Side-chain replacements in a minibinder against a predicted flavin-nucleotide-binding protein

The target was a predicted flavin-nucleotide-binding protein from Blastocatellia, possibly a single domain of it.

Target sequence: MIVPLSDEEARELLRRNKLARLGCITDKWPYVVPVNYIYDDGAVYLHSLPGMKINALRARPEACLQVDEIEDDRRWRSVIAFGHYEEIKDSRRSFYLNELLRHFPWLTPVESRIAFDAEPVPVIIFRIRIEELTGLKEE

Starting binder sequence: SRAEEVARRVYRRTSLEELRRIAREEGLDLSDEEIEKRFLAVARYFFQIFAAGGDLSDDEIVDAIVEIGYGSFRSHLRWLAERRRREQ

Predicted complex (target, then binder):
Amino acid sequence: MIVPLSDEEARELLRRNKLARLGCITDKWPYVVPVNYIYDDGAVYLHSLPGMKINALRARPEACLQVDEIEDDRRWRSVIAFGHYEEIKDSRRSFYLNELLRHFPWLTPVESRIAFDAEPVPVIIFRIRIEELTGLKEE
Amino acid sequence: SRAEEVARRVYRRTSLEELRRIAREEGLDLSDEEIEKRFLAVARYFFQIFAAGGDLSDDEIVDAIVEIGYGSFRSHLRWLAERRRREQ
Repeated sequence: MIVPLSDEEARELLRRNKLARLGCITDKWPYVVPVNYIYDDGAVYLHSLPGMKINALRARPEACLQVDEIEDDRRWRSVIAFGHYEEIKDSRRSFYLNELLRHFPWLTPVESRIAFDAEPVPVIIFRIRIEELTGLKEE
Repeated sequence: SRAEEVARRVYRRTSLEELRRIAREEGLDLSDEEIEKRFLAVARYFFQIFAAGGDLSDDEIVDAIVEIGYGSFRSHLRWLAERRRREQ
């Protein structure tokens, strides 16, 4: 049976997970990409290289972030967080950069190439302050 | 350069034995020279990221990179191993 998550269940699912699907509004298609995030005090924090998602979010900051846990097609839970993209450019940037890199010290294939080629790296730190949180589960 | 100096400070605080172990675990047979070169490249990459904010000292940046250095190095080597497998 499919039922709503309580507010606490939805927040806890966000807190214990690290991989999400970030939804962005673009001019042509809905755009969804996998991202790593950390949850802190009602917001999710992420880092990214420049690219299509950053361009989309700068133009249209309305975003969503979906997280789930799936055991099988009849046992799962899913949460969607809604809010607005906000780049972190103030003194908090270094704190969240450090926290993100502690959790996700991995380099993507693109980052590994950039590091080896010694190219400039304009890393963006951003958050989505959660304005609405919805969730469903099936047990 | 400042990036090179910071990267070398980070490298001096890492264990070459551990970096060799990571390379072996990722299936790579790298010389010590190649290990150092690739670790320094990863460290310089993170220097750029941490330094971009303008609010951290070199000492603070060194500490931050040391904390993530082994994991970051492993990730870089996984990329290298995958690339080499594709070239075969």

Every structure and outcome described here came from computational prediction, and nothing was measured.

The first design made the replacement S75A in the starting binder, which served as the initial reference for comparison. Our model estimated that it diminished binding. In helix 4 of the binder, Ser75 had rested against the target's Trp106 and hydrogen-bonded to the backbone of Leu107. With alanine, no reliable binding pose emerged. Alanine lacks a hydroxyl, so the missing hydrogen bond was a plausible cause.

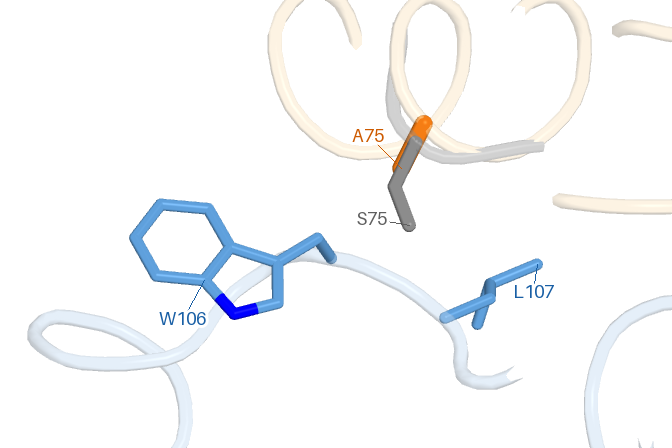
S75A beside target Trp106 and Leu107, with the old side chain gray, the new one orange and target residues blue. Each close-up shows one of several predicted models, with close polar atoms joined by dashes; a bond that most other predictions lack is treated as absent in the text.

Introducing D55L into the binder decreased its predicted affinity for the target. Asp55, in a binder loop, had formed a hydrogen bond with the target's Ser94. A leucine side chain cannot make that bond, but the model could not place this binder with confidence, so the cause stayed uncertain.

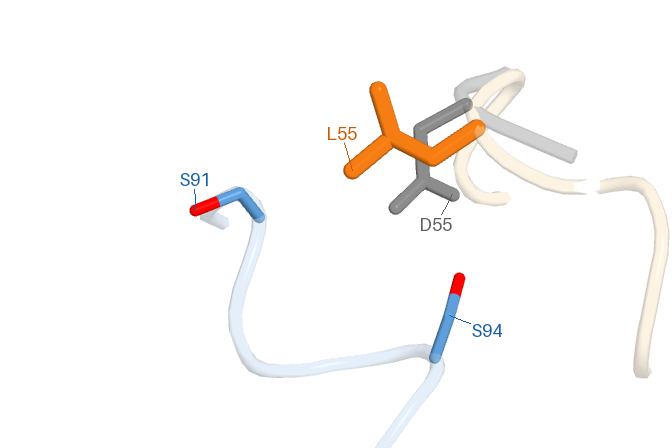
D55L with target Ser91 and Ser94.

The binder with I49A+G71P+R83Y was expected to bind much more avidly than the reference. In helix 3, Ile49 had lain against the target's Leu97, Val121 and Val123. Alanine touched only Val123 of these and kept the backbone hydrogen bond to Arg93. In helix 4, Pro71 settled against the target's Pro105, which glycine had only grazed, while neither arginine nor tyrosine at 83 made lasting contact. Binder His76 also gained packing and a hydrogen bond with the target's Ser112.

A smaller residue at 49 may have let the helices seat better, and proline may have added useful nonpolar surface, but their contributions could not be separated. This design became the reference.

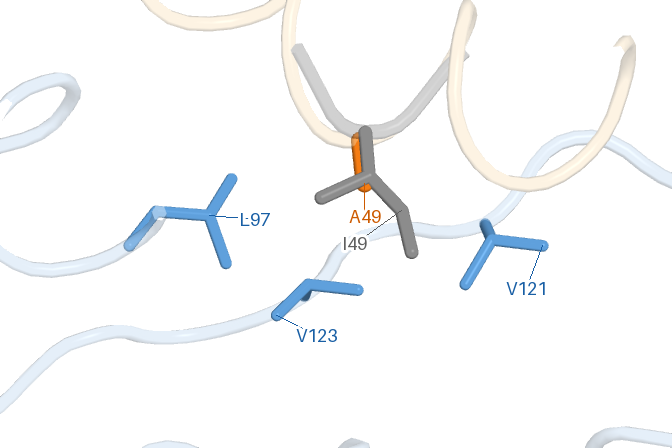
I49A with target Leu97, Val121 and Val123.

Our model estimated that A49R sharply diminished binding. Ala49 had sat against the target's Val123, and with arginine there was no dependable pose to inspect. A long, charged side chain was probably hard to accommodate among the nearby leucines and valines.

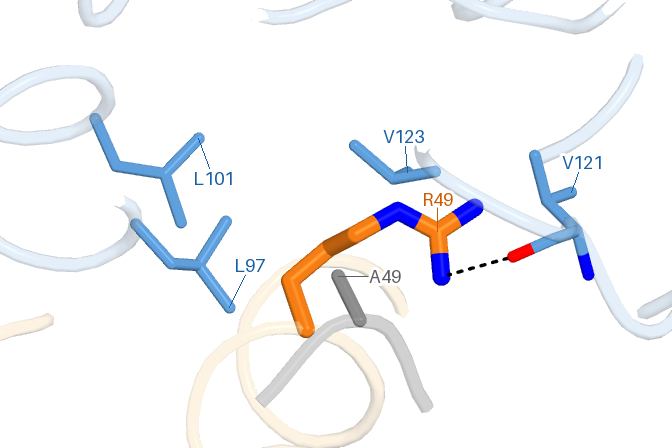
A49R with target Leu97, Leu101, Val121 and Val123.

Introducing D55L, this time into the updated reference, greatly decreased predicted affinity. The binder's loop residue gave up its hydrogen bond to the target's Ser94 and leaned on Ser91 instead. Leucine had now fared poorly in two backgrounds, although this exchange of contacts did not establish why.

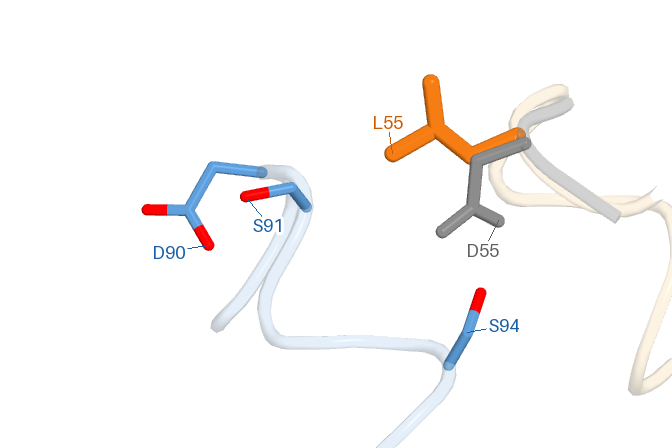
D55L with target Asp90, Ser91 and Ser94.

The binder with F46Y was predicted to bind far more avidly than the reference. Like phenylalanine, tyrosine in helix 3 packed against the target's Leu101 and Leu107. The gains appeared in helix 4, where Ser72 formed a backbone-to-backbone hydrogen bond with the target's Pro105, and His76 reached Leu107 and Phe116. The added hydroxyl had no evident partner on the target, so it may have acted indirectly, by adjusting how the helices sat. F46Y was carried forward.

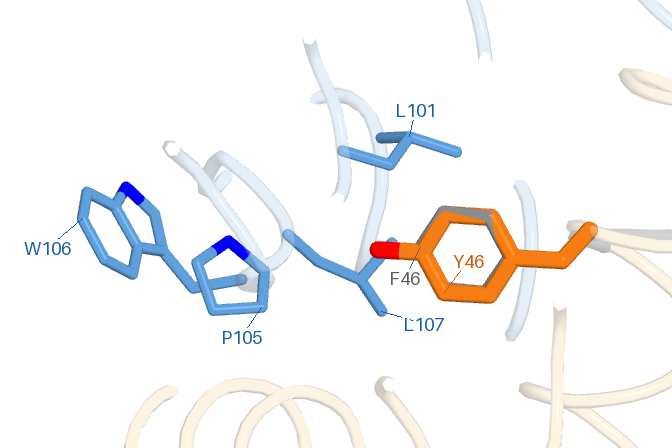
F46Y with target Leu101, Pro105, Trp106 and Leu107.

Our model estimated that I68V weakened binding. Both residues, in binder helix 4, touched the target's Leu101 and Pro105. With the partners unchanged, the contacts offered little explanation, though valine is one carbon smaller and may have filled this hydrophobic space less snugly.

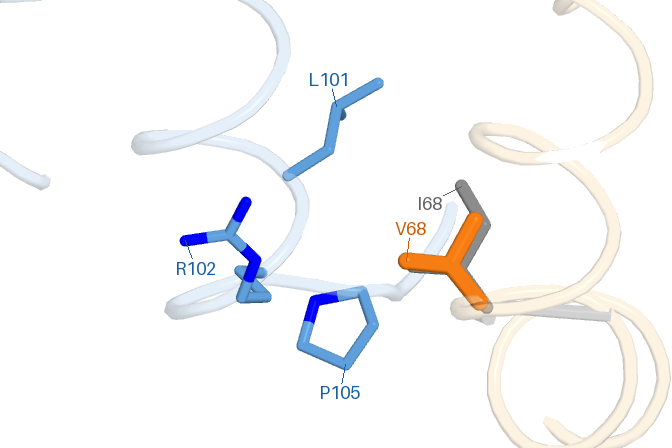
I68V with target Leu101, Arg102 and Pro105.

Introducing Y45W lowered the predicted affinity. Tyr45 in binder helix 3 had packed against the target's Leu107, Glu111, Ile114 and Ala115, with a hydrogen bond to Glu111. Tryptophan kept Ile114 and Ala115 but otherwise shifted to the target's Leu49, Val121 and Val123. Binder Lys37 reached Phe116, while His76 lost Leu107, Phe116 and its hydrogen bond to Ser112. The larger ring apparently found nonpolar surface at the expense of a well-placed polar interaction.

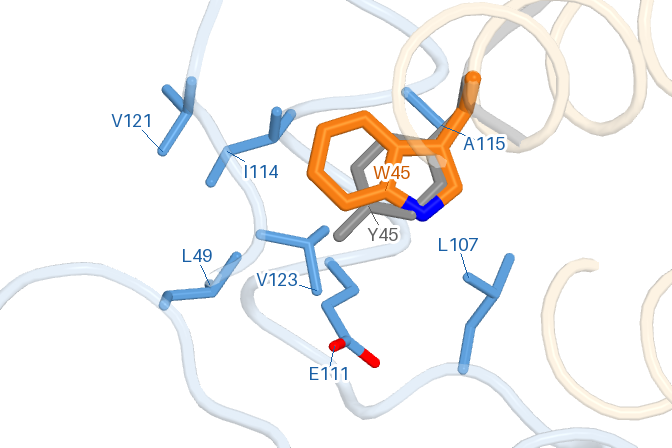
Y45W with target Leu49, Leu107, Glu111, Ile114, Ala115, Val121 and Val123.

The binder with Y45F+A49V+A52I was expected to bind much less avidly than the reference. Phe45 retained tyrosine's packing and added the target's Val121, but could not hydrogen-bond to Glu111. Val49 reached Leu97 and Val121 while losing the backbone bond to Arg93, against which Ile52 now lay. In helix 4, Ser72 and Ser75 gained contacts with the target's Pro105 and Leu107, but His76 let go of Leu107 and Ser112. Either the missing hydroxyl or the extra bulk along helix 3 could have been responsible.

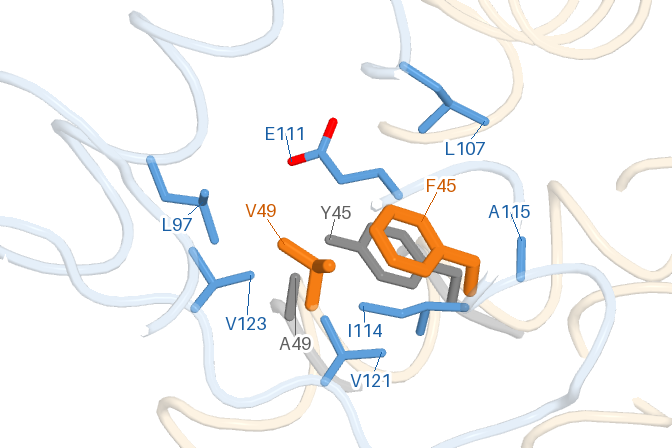
Y45F+A49V with target Leu97, Leu107, Glu111, Ile114, Ala115, Val121 and Val123.

Our model estimated that Q48A reduced binding. Alanine, in helix 3, still touched the target's Pro120 as glutamine had. Farther away, the target's Phe116 changed partners, leaving binder His76, Trp79 and Leu80 for Lys37 and Ala41. This suggested that shortening one side chain had shifted the whole binder.

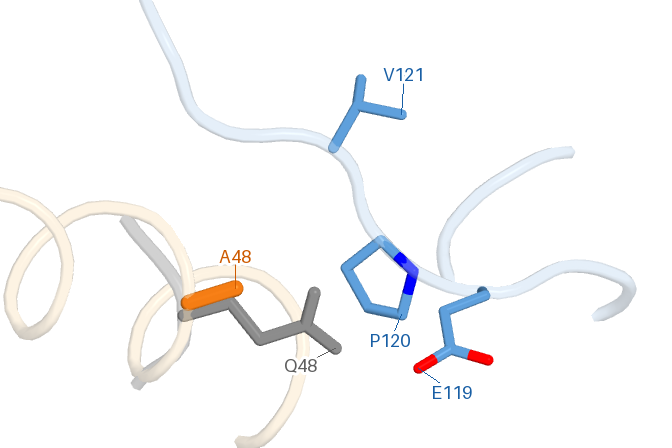
Q48A with target Glu119, Pro120 and Val121.

Introducing Q48M+E67L+S72T greatly decreased the computed affinity. Met48 no longer held the target's Pro120, and Leu67 lost the packing and salt bridge that glutamate had made with Arg102. Thr72 preserved the backbone bond to Pro105 and added packing there. Binder His76 came away from Leu107, and both His76 and Trp79 from Phe116. Removing a charge pair was a reasonable suspect, but no design tested it alone.

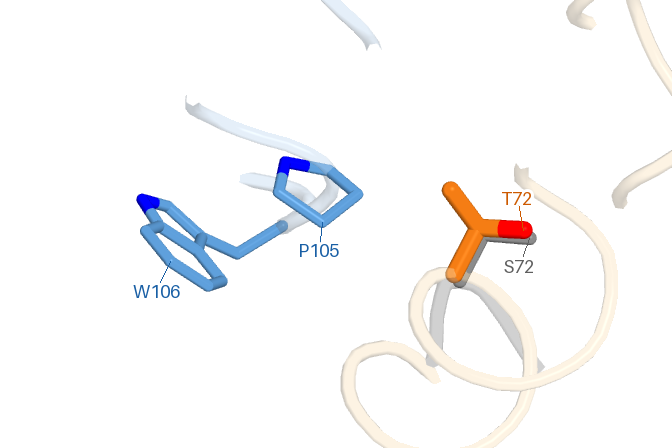
S72T with target Pro105 and Trp106.

The binder with A49K was predicted to bind far less avidly than the reference. Lysine kept Val123, reached the target's Leu101 and formed a salt bridge with Glu111, but the backbone bond to Arg93 disappeared. Phe116 again traded binder His76 and Trp79 for Lys37, and His76 also left Leu107. Together with the arginine result, this suggested that a long, charged residue at 49 disturbed the fit more than a salt bridge could repay.

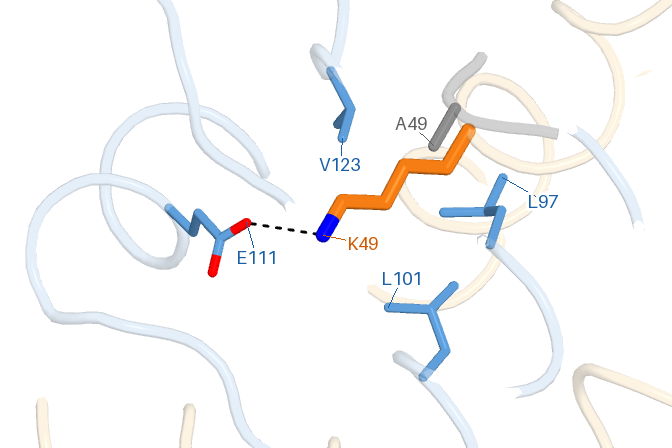
A49K with target Leu97, Leu101, Glu111 and Val123.

Our model estimated that R38Q boosted binding. Glutamine in helix 3 lay against the target's Phe116 just as arginine had, and binder His76 lost its contact with that ring, so the contacts did not explain the gain. A shorter, neutral side chain may simply have suited this spot better. This design became the reference.

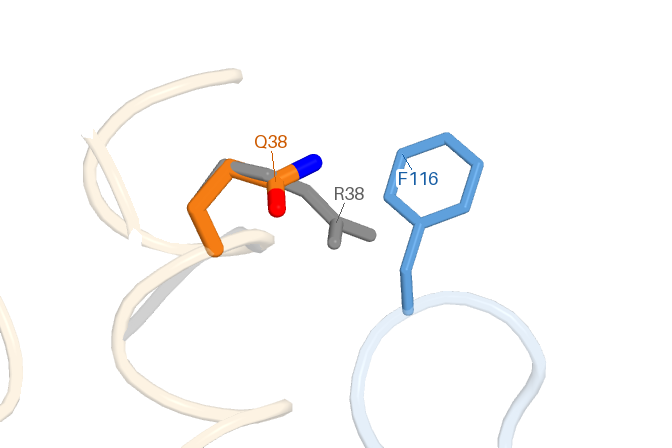
R38Q with target Phe116.

Introducing S72K sharply decreased predicted affinity. Ser72 in helix 4 had made a backbone-to-backbone hydrogen bond with the target's Pro105. Lysine instead bonded to the backbone of Phe104 and Trp106 and packed against Pro105 and Trp106. Binder Ser75 gained packing on Leu107, but Ile68 lost Pro105. The long side chain may have pushed the helix out of its close fit with this target loop, despite the new contacts.

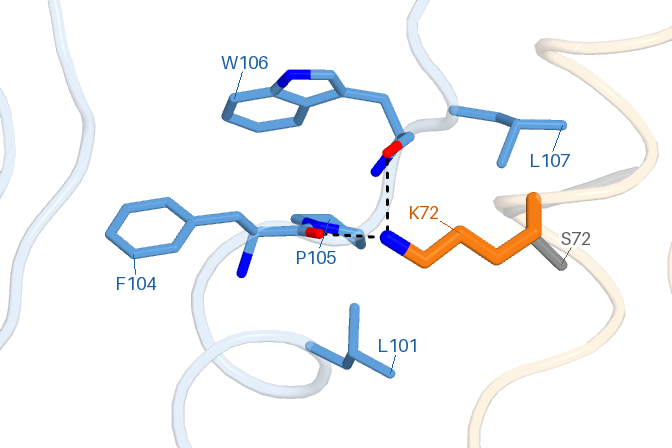
S72K with target Leu101, Phe104, Pro105, Trp106 and Leu107.

The binder with Y45K was expected to bind much less avidly than the reference, and the model found no convincing pose for it. Tyr45 had covered the target's Leu107, Ile114, Ala115 and Val121 while hydrogen-bonding to Glu111. Lysine could in principle pair with that glutamate, but it was probably a poor substitute for a broad ring on so hydrophobic a patch.

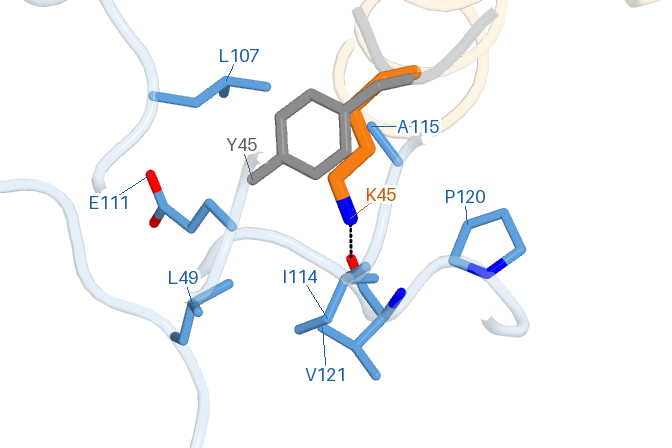
Y45K with target Leu49, Leu107, Glu111, Ile114, Ala115, Pro120 and Val121.

Our model estimated that D55F+L56E+L80Y left binding about the same. In the binder loop, Phe55 exchanged the hydrogen bond to the target's Ser94 for packing against Asp90 and Ser91, while Glu56 rested on Ser94 as leucine had. In helix 4, Tyr80 kept leucine's contact with Phe116. These positions seemed tolerant, although opposing effects could have cancelled. The replacements were not retained.

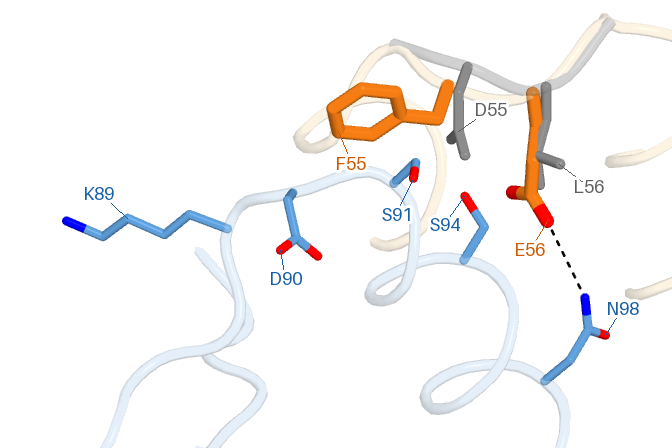
D55F+L56E with target Lys89, Asp90, Ser91, Ser94 and Asn98.

Introducing Y45W+F50Y+I68G decreased the computed affinity. Trp45 kept tyrosine's packing partners and added the target's Val123, but again lacked the bond to Glu111. Tyr50 preserved phenylalanine's contacts with Leu97, Asn98 and Leu101 and added a hydrogen bond to Asn98. Gly68 gave up Leu101 and Pro105, and binder His76 moved from Leu107 to Phe116. Tryptophan at 45 and a smaller residue at 68 had each been unfavorable alone, so they were likely contributors, and the effect of F50Y remained unknown.

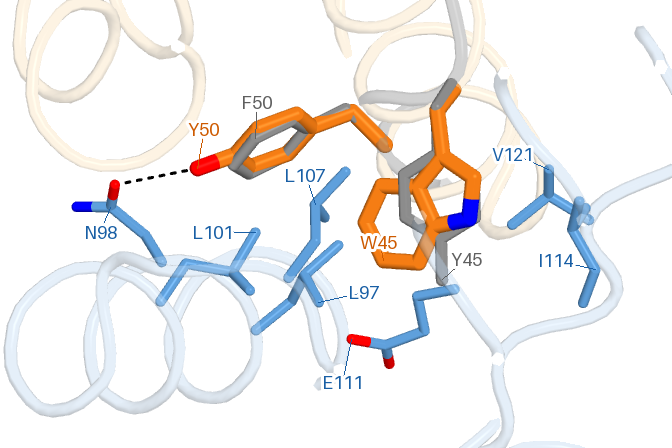
Y45W+F50Y with target Leu97, Asn98, Leu101, Leu107, Glu111, Ile114 and Val121.

The binder with D55K was predicted to bind about as avidly as the reference, which stayed in place. Lysine only brushed the target's Ser94, so both the hydrogen bond and the negative charge of Asp55 appeared dispensable. Loss of that bond was therefore unlikely to account for the earlier leucine results, which remained unexplained.

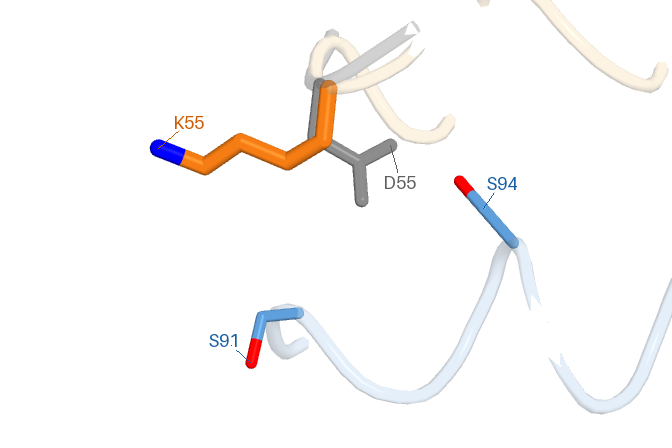
D55K with target Ser91 and Ser94.

Our model estimated that Q38H did not appreciably change binding. Histidine lay against the target's Phe116 as glutamine had. Both are shorter than arginine and largely uncharged, which may explain why they served similarly. Gln38 was kept.

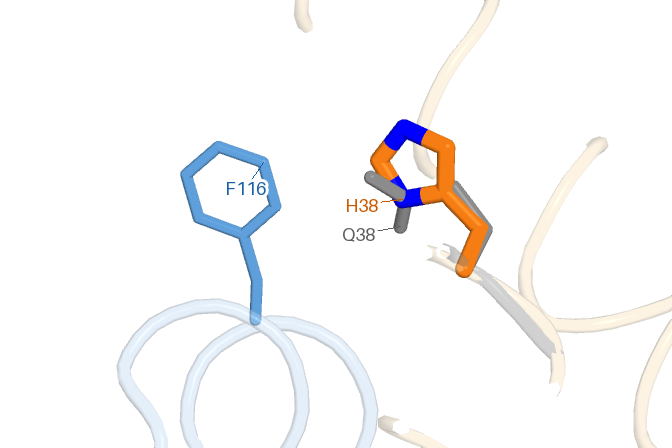
Q38H with target Phe116.

The best design overall carried R38Q+F46Y+I49A+G71P+R83Y. It was predicted to bind far better than the starting binder, with a confidently modelled interface. In that final structure, binder Tyr83 had joined the residues around the target's Phe116, and Gln48 hydrogen-bonded to the backbone of Val121.

Final binder sequence: SRAEEVARRVYRRTSLEELRRIAREEGLDLSDEEIEKQFLAVARYYFQAFAAGGDLSDDEIVDAIVEIGYPSFRSHLRWLAEYRRREQ

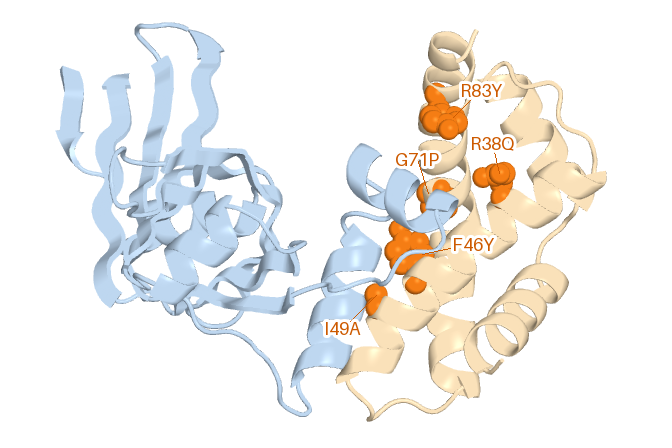
The whole final complex, with the target pale blue, the binder pale orange and side chains that differ from the start as orange spheres.

The predictions favored a binder that laid helices 3 and 4 across the target's largely hydrophobic surface. On helix 3, they favored tyrosine at 45, covering Leu107 and Ile114 while bonding to Glu111, and tyrosine at 46, against Leu101 and Leu107. Phe50 completed this aromatic face. Alanine suited 49, glutamine was preferred to alanine at 48, and glutamine or histidine served at 38 beside Phe116.

On helix 4, the favored arrangement placed Ile68 and Pro71 against the target's Pro105, with small serines at 72 and 75 hydrogen-bonding to the backbone of the same loop. Glu67 paired with Arg102, and His76, Trp79, Leu80 and Tyr83 covered the region around Ser112 and Phe116, although none of these was tested alone.

The predictions argued against long, positively charged residues at binder positions 45, 49 and 72, tryptophan at 45, smaller side chains at 48 and 68, alanine at 75, and leucine at the otherwise tolerant position 55. Extra contacts at a single residue were a poor guide, since they often came with a loss of fit elsewhere.